# Fitting an antibody to a helical patch of a DUF1844 protein

How does an antibody grip helices whose greasy side chains lie among polar and charged ones? It must cover the hydrocarbon without stranding polar groups away from water. That is the problem posed by our target, a DUF1844 domain-containing protein from Microbacterium.

Target sequence: MADISAWRVNDVVAFEAMRESATMLTALLLHGSTDGRQTLSGAIDEVTKLRESVLKTDSDDRAEVSRLAKSIERRIVQLRDSQP

Starting antibody Fv: VH: QVQLVQSGAEVKKPGASVKVSCKASGYTFTSSSIHWVRQAPGQGLEWMGTIIPIIDFANYAQKFQGRVSMTRDTSTSTVYMELSSLRYEDTAVYYCARVDSDDGDLRKLLLGALLAYWGQGTLVTVSS VL: QSVLTQPASVSGSPGQSITISCTGTSSDVGYSDYVSWYQQHPGKAPKLMIYEVSKRPSGVSSRFSGSKSGNTASLTISGLQAEDEADYYCFSFANNLTYVFGGGTKLTVL

Predicted complex (target, then binder):
Amino acid sequence: MADISAWRVNDVVAFEAMRESATMLTALLLHGSTDGRQTLSGAIDEVTKLRESVLKTDSDDRAEVSRLAKSIERRIVQLRDSQP
Amino acid sequence: QVQLVQSGAEVKKPGASVKVSCKASGYTFTSSSIHWVRQAPGQGLEWMGTIIPIIDFANYAQKFQGRVSMTRDTSTSTVYMELSSLRYEDTAVYYCARVDSDDGDLRKLLLGALLAYWGQGTLVTVSS
Amino acid sequence: QSVLTQPASVSGSPGQSITISCTGTSSDVGYSDYVSWYQQHPGKAPKLMIYEVSKRPSGVSSRFSGSKSGNTASLTISGLQAEDEADYYCFSFANNLTYVFGGGTKLTVL
Repeated sequence: MADISAWRVNDVVAFEAMRESATMLTALLLHGSTDGRQTLSGAIDEVTKLRESVLKTDSDDRAEVSRLAKSIERRIVQLRDSQP
Repeated sequence: QVQLVQSGAEVKKPGASVKVSCKASGYTFTSSSIHWVRQAPGQGLEWMGTIIPIIDFANYAQKFQGRVSMTRDTSTSTVYMELSSLRYEDTAVYYCARVDSDDGDLRKLLLGALLAYWGQGTLVTVSS
Repeated sequence: QSVLTQPASVSGSPGQSITISCTGTSSDVGYSDYVSWYQQHPGKAPKLMIYEVSKRPSGVSSRFSGSKSGNTASLTISGLQAEDEADYYCFSFANNLTYVFGGGTKLTVL
């Protein structure tokens, strides 16, 4: 642990931050279906696709992690801006 | 052989917290959702909440919102239910129960009212 | 928190059929077919008898059947036997991502 390069530690932090945002998006999608902003079936489909994307992402590929993180954040902003 | 083994009985004072564990064996932890259900002496079954470990999602009955927390430890195939600010009426047997999906189908895990496997129950007694 | 309405008790003689009703709302029993029934003998954990309104798990007798119309689900037990004497609960998914049990029905076999 102490001998892990700063580069590798930063990749782990970026990957875990992306996973935390995916957890937040999951909650927003599912709870959004309870107030009519989105159908439950549509929310489940989107969560399924999100989970697949996270699982496919190589944690060492910083560019891919960053692209997915930005996509997740854009979606979170959209859902929050459309709240009644 | 599917087993859900719960932690042992507890006696707590009003205002304390209790944390009940539910360890899964014979199954992959990632293909299930776990519900918590309690039953006060002589009373019916009461749903408390659900945790779906593979998407790190939990949802609770409104009655328990703010007092209940459900968490998981994937490394030990264990889920936990913690109930705080205990009252005398929280005296009950607490069950964990499992919905299963062979392929991790989120629709079945989230929507299925299919509690096929039950733990043995954990008696929590709240007494002064 | 709501509770699905079941009769408090029903009774029947060996060999008879009985039906237990479970009435909710358009937000739970009427919302989806994710409705199940559980049998509970004293001192035991509940056992799944019916799921998705009318499906039986492996190992559950065909004497148990289920149906739903509108906001009411029904469990029917034919050919009553002494071991059917137990408490029965319906359980439904609700459209706010929660679940709700019925109040329970004590079945007595006379």

Every structure and binding outcome here comes from computation rather than experiment. Binder residues carry H: for the heavy chain or L: for the light, and target residues have no prefix. Numbering is sequential along each chain.

At the start, CDR-H2 lies across Thr23, Thr26, Ala27, Leu30, His31 and Val47. CDR-H3 covers Leu40, Ile44 and Val47, while CDR-L3 meets Leu30, Thr34 and Leu40. This design is our first lead.

## H:N59D, H:L106S and L:F93S

Would H:N59D, H:L106S and L:F93S make the binder better? Probably not; the prediction is worse.

H:Leu106 rests against Val47 and L:Phe93 against Leu40, while H:Asn59 grazes His31. The variant cannot be placed reliably. Two small serines plausibly give up hydrophobic cover, though the new charge could also matter. We keep the starting design.

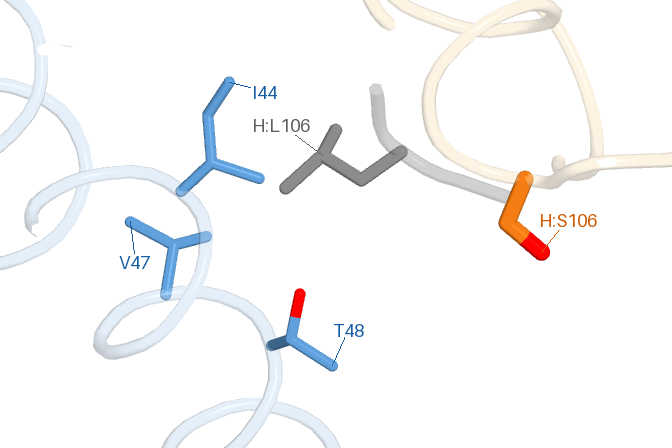
H:L106S on the earlier pose, with the old side chain gray, the new one orange, and target residues Ile44, Val47 and Thr48 blue. Dashes in these pictures mark polar contacts in a single prediction; only those that persist from model to model count as bonds in the text.

## H:G104R

Tighter or looser binding after H:G104R? Looser, by prediction.

H:Gly104 in CDR-H3 just brushes Arg51, and with arginine there the binding geometry becomes uncertain. Like charges may repel, or the loop may need glycine's backbone freedom.

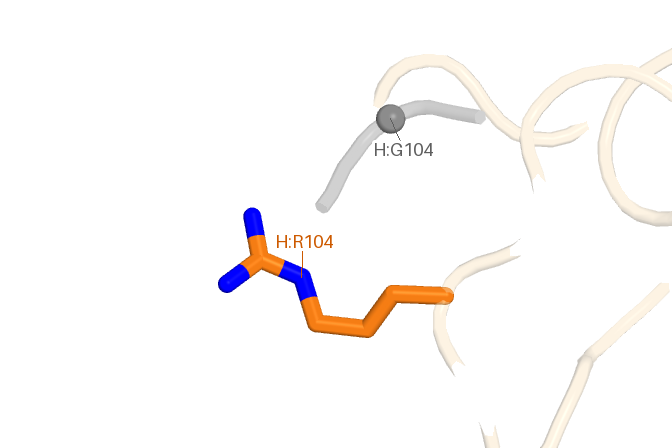
H:G104R on the earlier pose, with no target residue close enough to draw.

## H:F57G and L:Y31R

Do H:F57G and L:Y31R strengthen the binder's hold? No, predicted binding gets weaker.

H:Phe57 in CDR-H2 covers Ala27, Leu30 and His31, and L:Tyr31 in CDR-L1 skims Leu40. No dependable complex emerges afterward. Glycine removes a whole ring and arginine brings charge near a leucine, so either could be responsible.

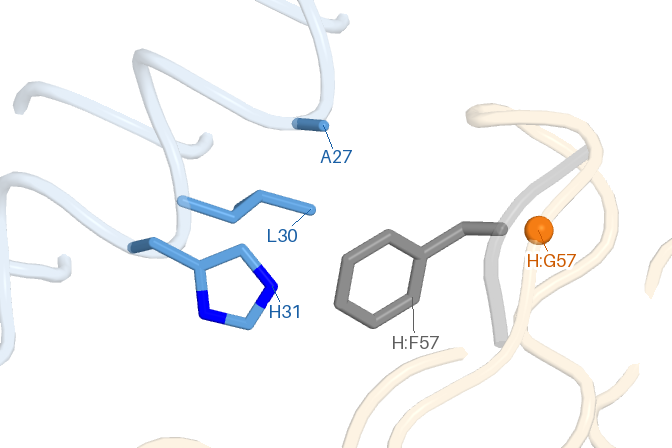
H:F57G on the earlier pose, beside Ala27, Leu30 and His31.

## H:I55V and H:L110E

Could you say whether H:I55V with H:L110E favors binding? The pair is predicted to be unfavorable.

H:Ile55 touches Thr26 and Val47, and H:Leu110 leans on Ile44. The new contacts are uncertain, but valine has less reach, and burying a carboxylate against isoleucine would probably be costly.

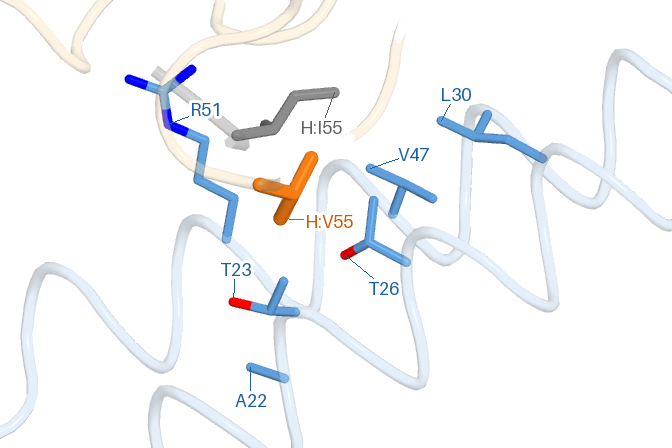
H:I55V, with nearby target residues including Thr23, Thr26 and Val47.

## H:I54Y and H:F57I

Is the variant with H:I54Y and H:F57I an upgrade or a downgrade? A predicted downgrade.

H:Ile54 only just reaches Arg51, while H:Phe57 spans Ala27, Leu30 and His31. The variant finds no convincing placement. Adding a ring at one spot and removing one at another may spoil the fit of CDR-H2.

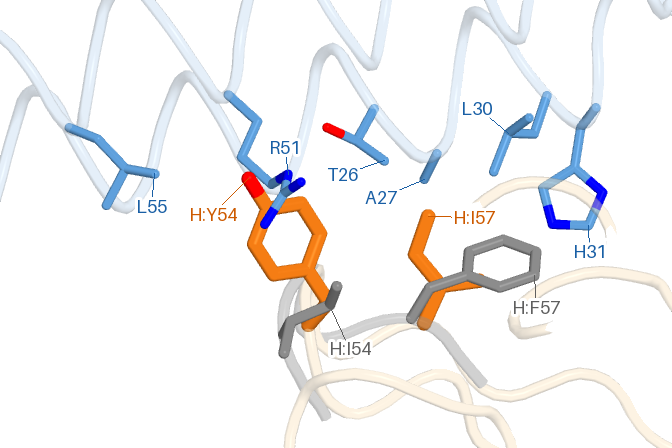
H:F57I and H:I54Y on the earlier pose, near Ala27, Leu30, His31 and Arg51.

## H:L114E and L:Y99F

True or false: with H:L114E and L:Y99F, the binder no longer binds as well as the current lead? False; it is predicted to bind better, and both changes carry forward.

Neither position touches the target consistently, before or after. Elsewhere, H:Arg107 gains a hydrogen bond to Ser41. An indirect adjustment of CDR-H3 and CDR-L3 is possible, but the contacts do not tell us which change helps or how.

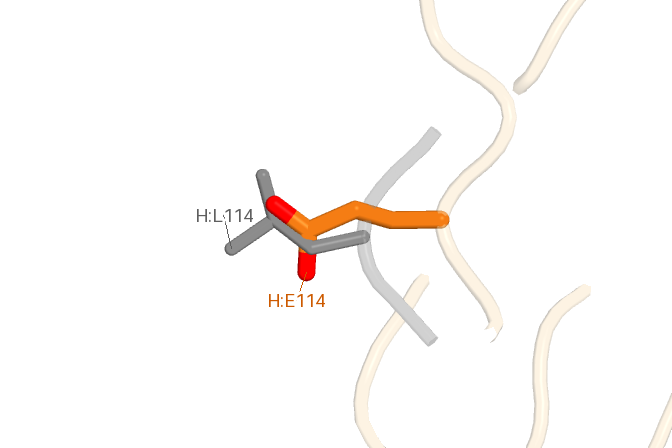
H:L114E, with no target residue close enough to draw.

## L:N95E and L:F99Y

Would L:N95E and L:F99Y improve the binder? Probably not; it looks far worse in the prediction.

L:Asn95 lightly touches Thr34, L:Phe99 has no regular partner on the target, and the variant's placement is unresolved. The new charge may disturb CDR-L3, or restoring tyrosine may undo some of the previous gain. Such sparse contacts do not explain so large a loss.

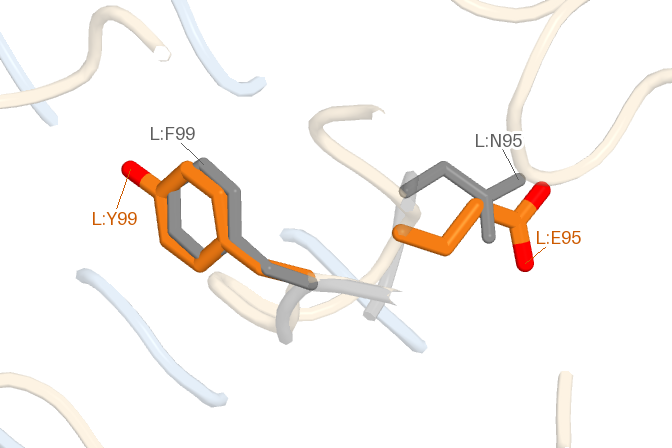
L:N95E and L:F99Y on the earlier pose, with no target residue within drawing range.

## L:L97T

Does L:L97T leave binding tighter or looser? Looser, as modelled.

L:Leu97 nestles against Leu30, Thr34 and Leu40, whereas threonine merely grazes Ser33, Thr34 and Leu40. Here a single change lets us assign the loss. The shorter, more polar side chain apparently cannot fill the space between the target's two leucines.

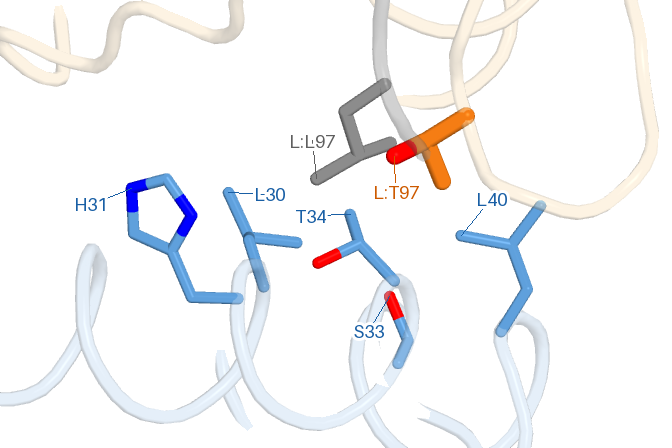
L:L97T among Leu30, His31, Ser33, Thr34 and Leu40.

## H:L110M and L:L97Y

Do H:L110M and L:L97Y give a stronger grip? No, computed binding is far weaker.

In the current lead, both leucines meet Leu30. H:Leu110 also reaches Ile44, and L:Leu97 reaches Thr34 and Leu40. The variant has no trustworthy arrangement on the target. Tyrosine may crowd this cluster, and flexible methionine may fit it less snugly.

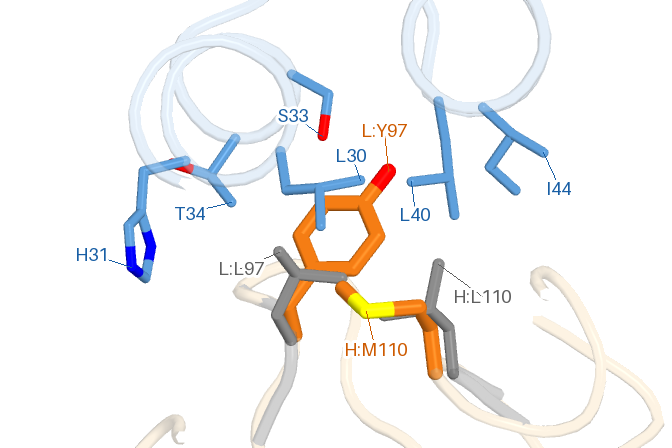
L:L97Y and H:L110M on the earlier pose, near Leu30, Thr34, Leu40 and Ile44.

## H:F57Y

May I ask whether H:F57Y is a favorable change? It is predicted to be about neutral, so the current lead stays.

Tyrosine keeps phenylalanine's contacts with Ala27 and Leu30 but loses the one with His31. The shared ring seems to do much the same job, with no evident benefit from the hydroxyl.

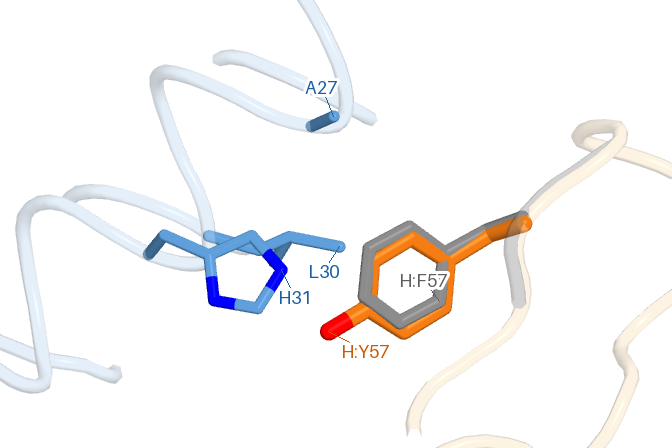
H:F57Y beside Ala27, Leu30 and His31.

## H:I54Y, H:L106Y and H:L110Y

Upgrade or downgrade, if we combine H:I54Y, H:L106Y and H:L110Y? A large predicted downgrade.

In the current lead, H:Ile54 lies against Arg51, H:Leu106 against Ile44 and Val47, and H:Leu110 against Leu30 and Ile44. With three tyrosines, no clear binding mode remains. Their bulk may be excessive, or their hydroxyls may lack partners.

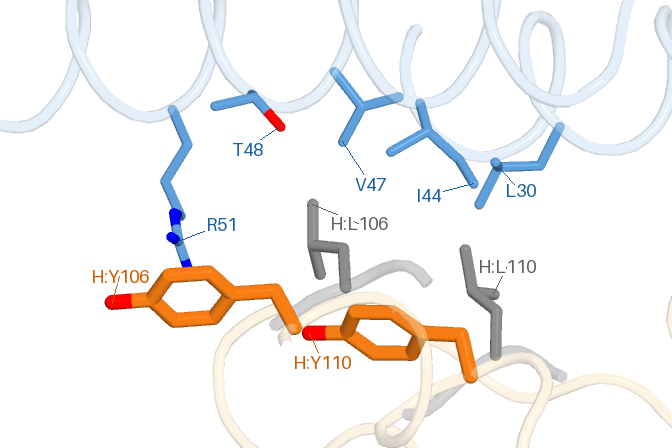
H:L106Y and H:L110Y on the earlier pose, near Leu30, Ile44, Val47 and Arg51.

## H:L106W and H:L110G

True or false: H:L106W with H:L110G binds less well than the current lead? True, and by a wide predicted margin.

These two leucines share Ile44 and extend to Val47 and Leu30, respectively. Their replacements cannot be located with confidence. Tryptophan may overfill one spot while glycine leaves a hollow at the other and loosens the loop.

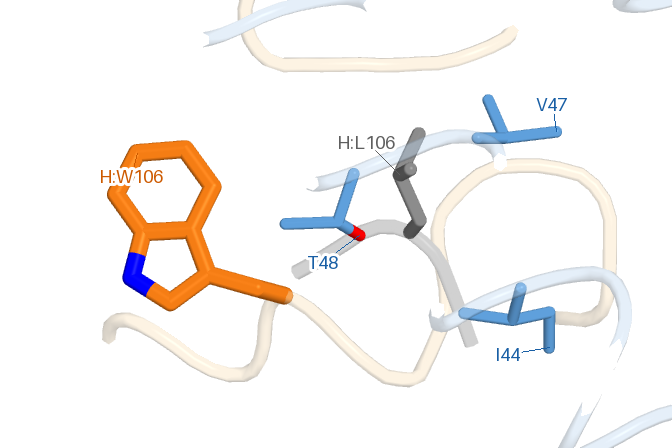
H:L106W on the earlier pose, beside Ile44, Val47 and Thr48.

## H:L110F and L:N96P

Would H:L110F and L:N96P make a better binder? Probably, yes; the prediction improves, and this becomes the current lead.

H:Phe110 keeps the Leu30 contact and trades Ile44 for Val47. L:Pro96 meets Ser33, where asparagine met Thr34. Elsewhere, H:Ile55 gains Thr23 and H:Leu106 gains Arg51, while H:Ile54 leaves Arg51 and H:Arg107 loses its hydrogen bond to Ser41.

Phenylalanine offers a broad nonpolar face with no hydroxyl to satisfy, and proline may steady CDR-L3. Either or both could supply the gain.

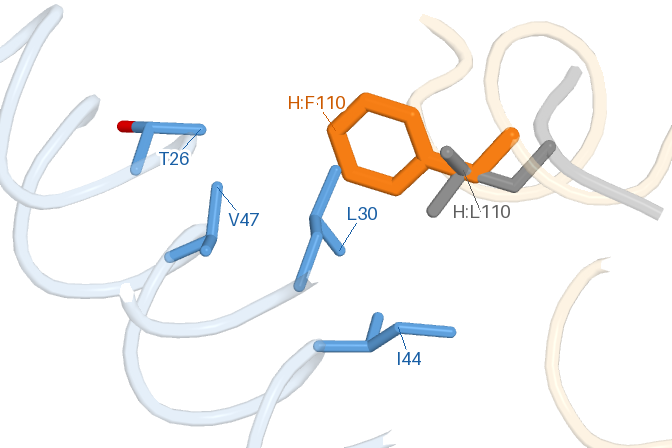
H:L110F among Thr26, Leu30, Ile44 and Val47.

## H:L111D and L:P96Y

Tighter or looser after H:L111D and L:P96Y? Much looser, the prediction says.

H:Leu111 makes glancing contact with Ile44, and L:Pro96 sits against Ser33. The variant settles into no reliable position. Aspartate may be poorly accommodated beside the hydrophobic patch, and tyrosine adds bulk while removing proline's backbone constraint.

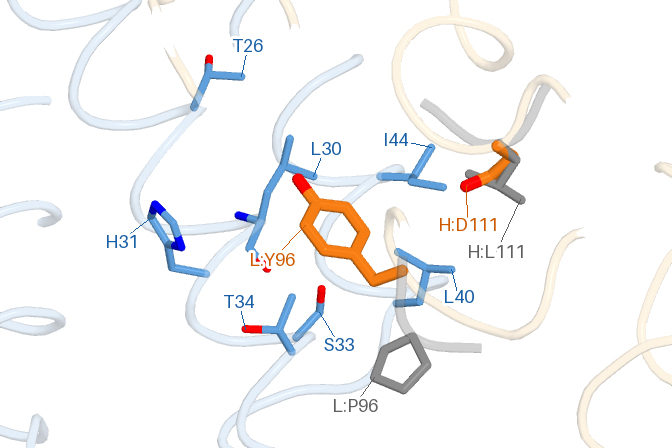
L:P96Y and H:L111D on the earlier pose, near Leu30, Ser33, Leu40 and Ile44.

## H:F57R, H:L106Q and H:R107Q

Do H:F57R, H:L106Q and H:R107Q strengthen the hold on the target? Yes, predicted binding strengthens, and all three are kept.

The binder shifts. H:Leu106 lay against Val47 and Arg51, but H:Gln106 touches Thr23 and hydrogen-bonds to it. H:Arg57 retains His31 and gives up Leu30, while H:Gln107 rests on Ile44, which arginine had only brushed in the previous lead.

H:Ile52 gains His31, and H:Ile54 gains Thr23 and Met24. Meanwhile H:Ile55 leaves Thr23 and Thr26, and H:Phe110 leaves Val47. Pairing an amide with threonine's hydroxyl may favor this arrangement, but we cannot credit any one change.

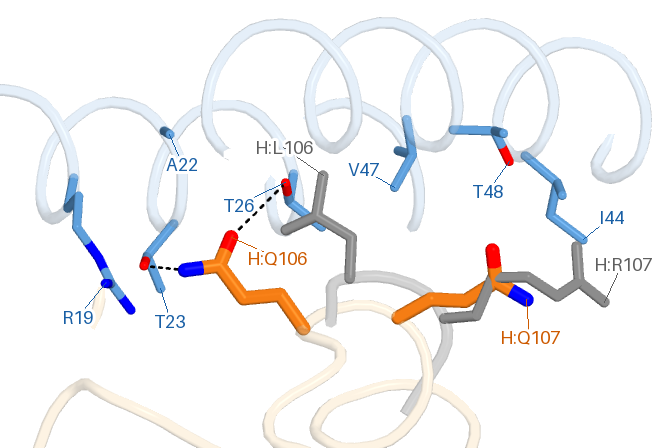
H:L106Q and H:R107Q, with the old binder laid onto the new pose, near Thr23, Thr26, Ile44 and Val47.

## H:F110W and L:Y31R

Could you tell me whether H:F110W with L:Y31R is favorable? No, it is computed to be strongly unfavorable.

H:Phe110 now fits against Thr23, Thr26, Ala27 and Leu30, and L:Tyr31 against Leu40. The variant's contacts are uncertain. Tryptophan may be too large, and arginine may cover Leu40 poorly. Both trials containing L:Y31R fare badly, though neither isolates it.

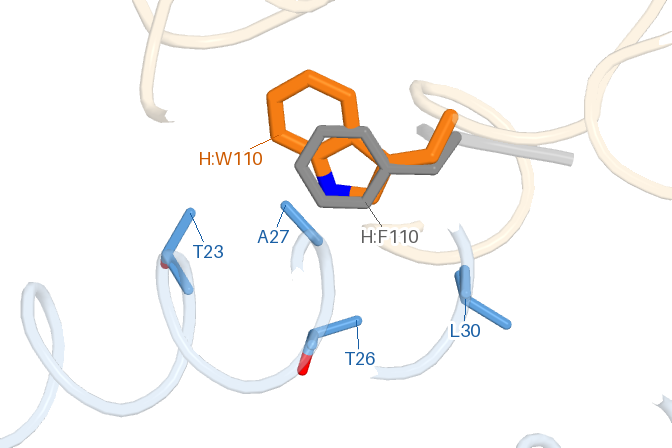
H:F110W beside Thr23, Thr26, Ala27 and Leu30.

## H:I52L

Is H:I52L an upgrade or a downgrade for binding? A predicted upgrade, and we keep it.

This CDR-H2 residue moves its contact from His31 to Ala27. H:Asn59 gains Thr34, while H:Leu111 loses Leu40. Leucine is the same size as isoleucine but branches farther from the backbone, which may suit the surface around the small alanine.

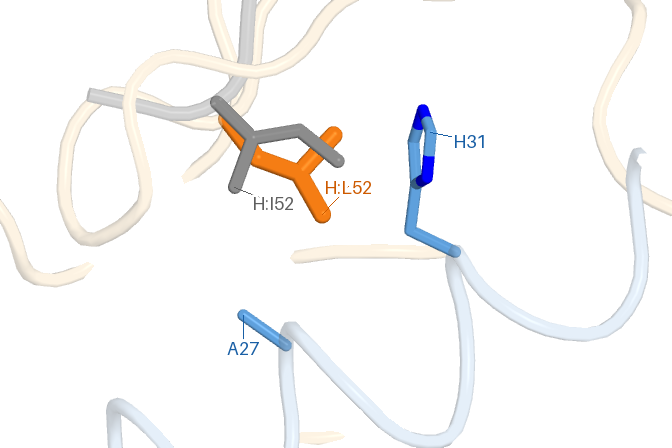
H:I52L beside Ala27 and His31.

## The changes taken together

The best design carries H:I52L, H:F57R, H:L106Q, H:R107Q, H:L110F, H:L114E, L:N96P and L:Y99F. It is predicted to bind far better than the start, with a confidently modelled interface.

Final sequence: VH: QVQLVQSGAEVKKPGASVKVSCKASGYTFTSSSIHWVRQAPGQGLEWMGTILPIIDRANYAQKFQGRVSMTRDTSTSTVYMELSSLRYEDTAVYYCARVDSDDGDQQKLFLGAELAYWGQGTLVTVSS VL: QSVLTQPASVSGSPGQSITISCTGTSSDVGYSDYVSWYQQHPGKAPKLMIYEVSKRPSGVSSRFSGSKSGNTASLTISGLQAEDEADYYCFSFANPLTFVFGGGTKLTVL

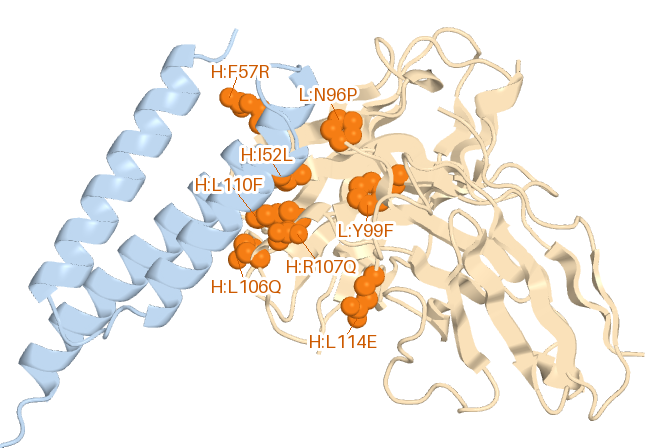
The final complex, with the target pale blue, the binder pale orange, and side chains that differ from the start as orange spheres.

So what does this target want? The predictions favor a closely fitted nonpolar center. H:Phe110 covers Thr23, Thr26, Ala27 and Leu30, with H:Leu111 bridging Leu30 and Ile44. The aliphatic H:Leu52, H:Ile54 and H:Ile55 line the helix from Thr23 to His31. On the light chain, the rings of L:Tyr31 and L:Phe93 meet Leu40, L:Pro96 meets Ser33, and L:Leu97 reaches His31 and Thr34.

Around that center, they favor polar groups with partners. H:Gln106 hydrogen-bonds to Thr23, the backbone of H:Ala58 does so to His31, and H:Asp105 forms a salt bridge with Arg51. Long polar side chains can also provide packing, as H:Arg57 does at His31 and H:Gln107 at Ile44.

Single changes argue against arginine at H:104 and threonine at L:97. More tentatively, the combined changes argue against acids at H:110 or H:111, arginine at L:31, large rings at H:106, and cutting contact residues down to glycine or serine. At H:110, the predictions favor designs with phenylalanine over those with tyrosine or tryptophan, suggesting that a ring helps only where its size and polarity fit.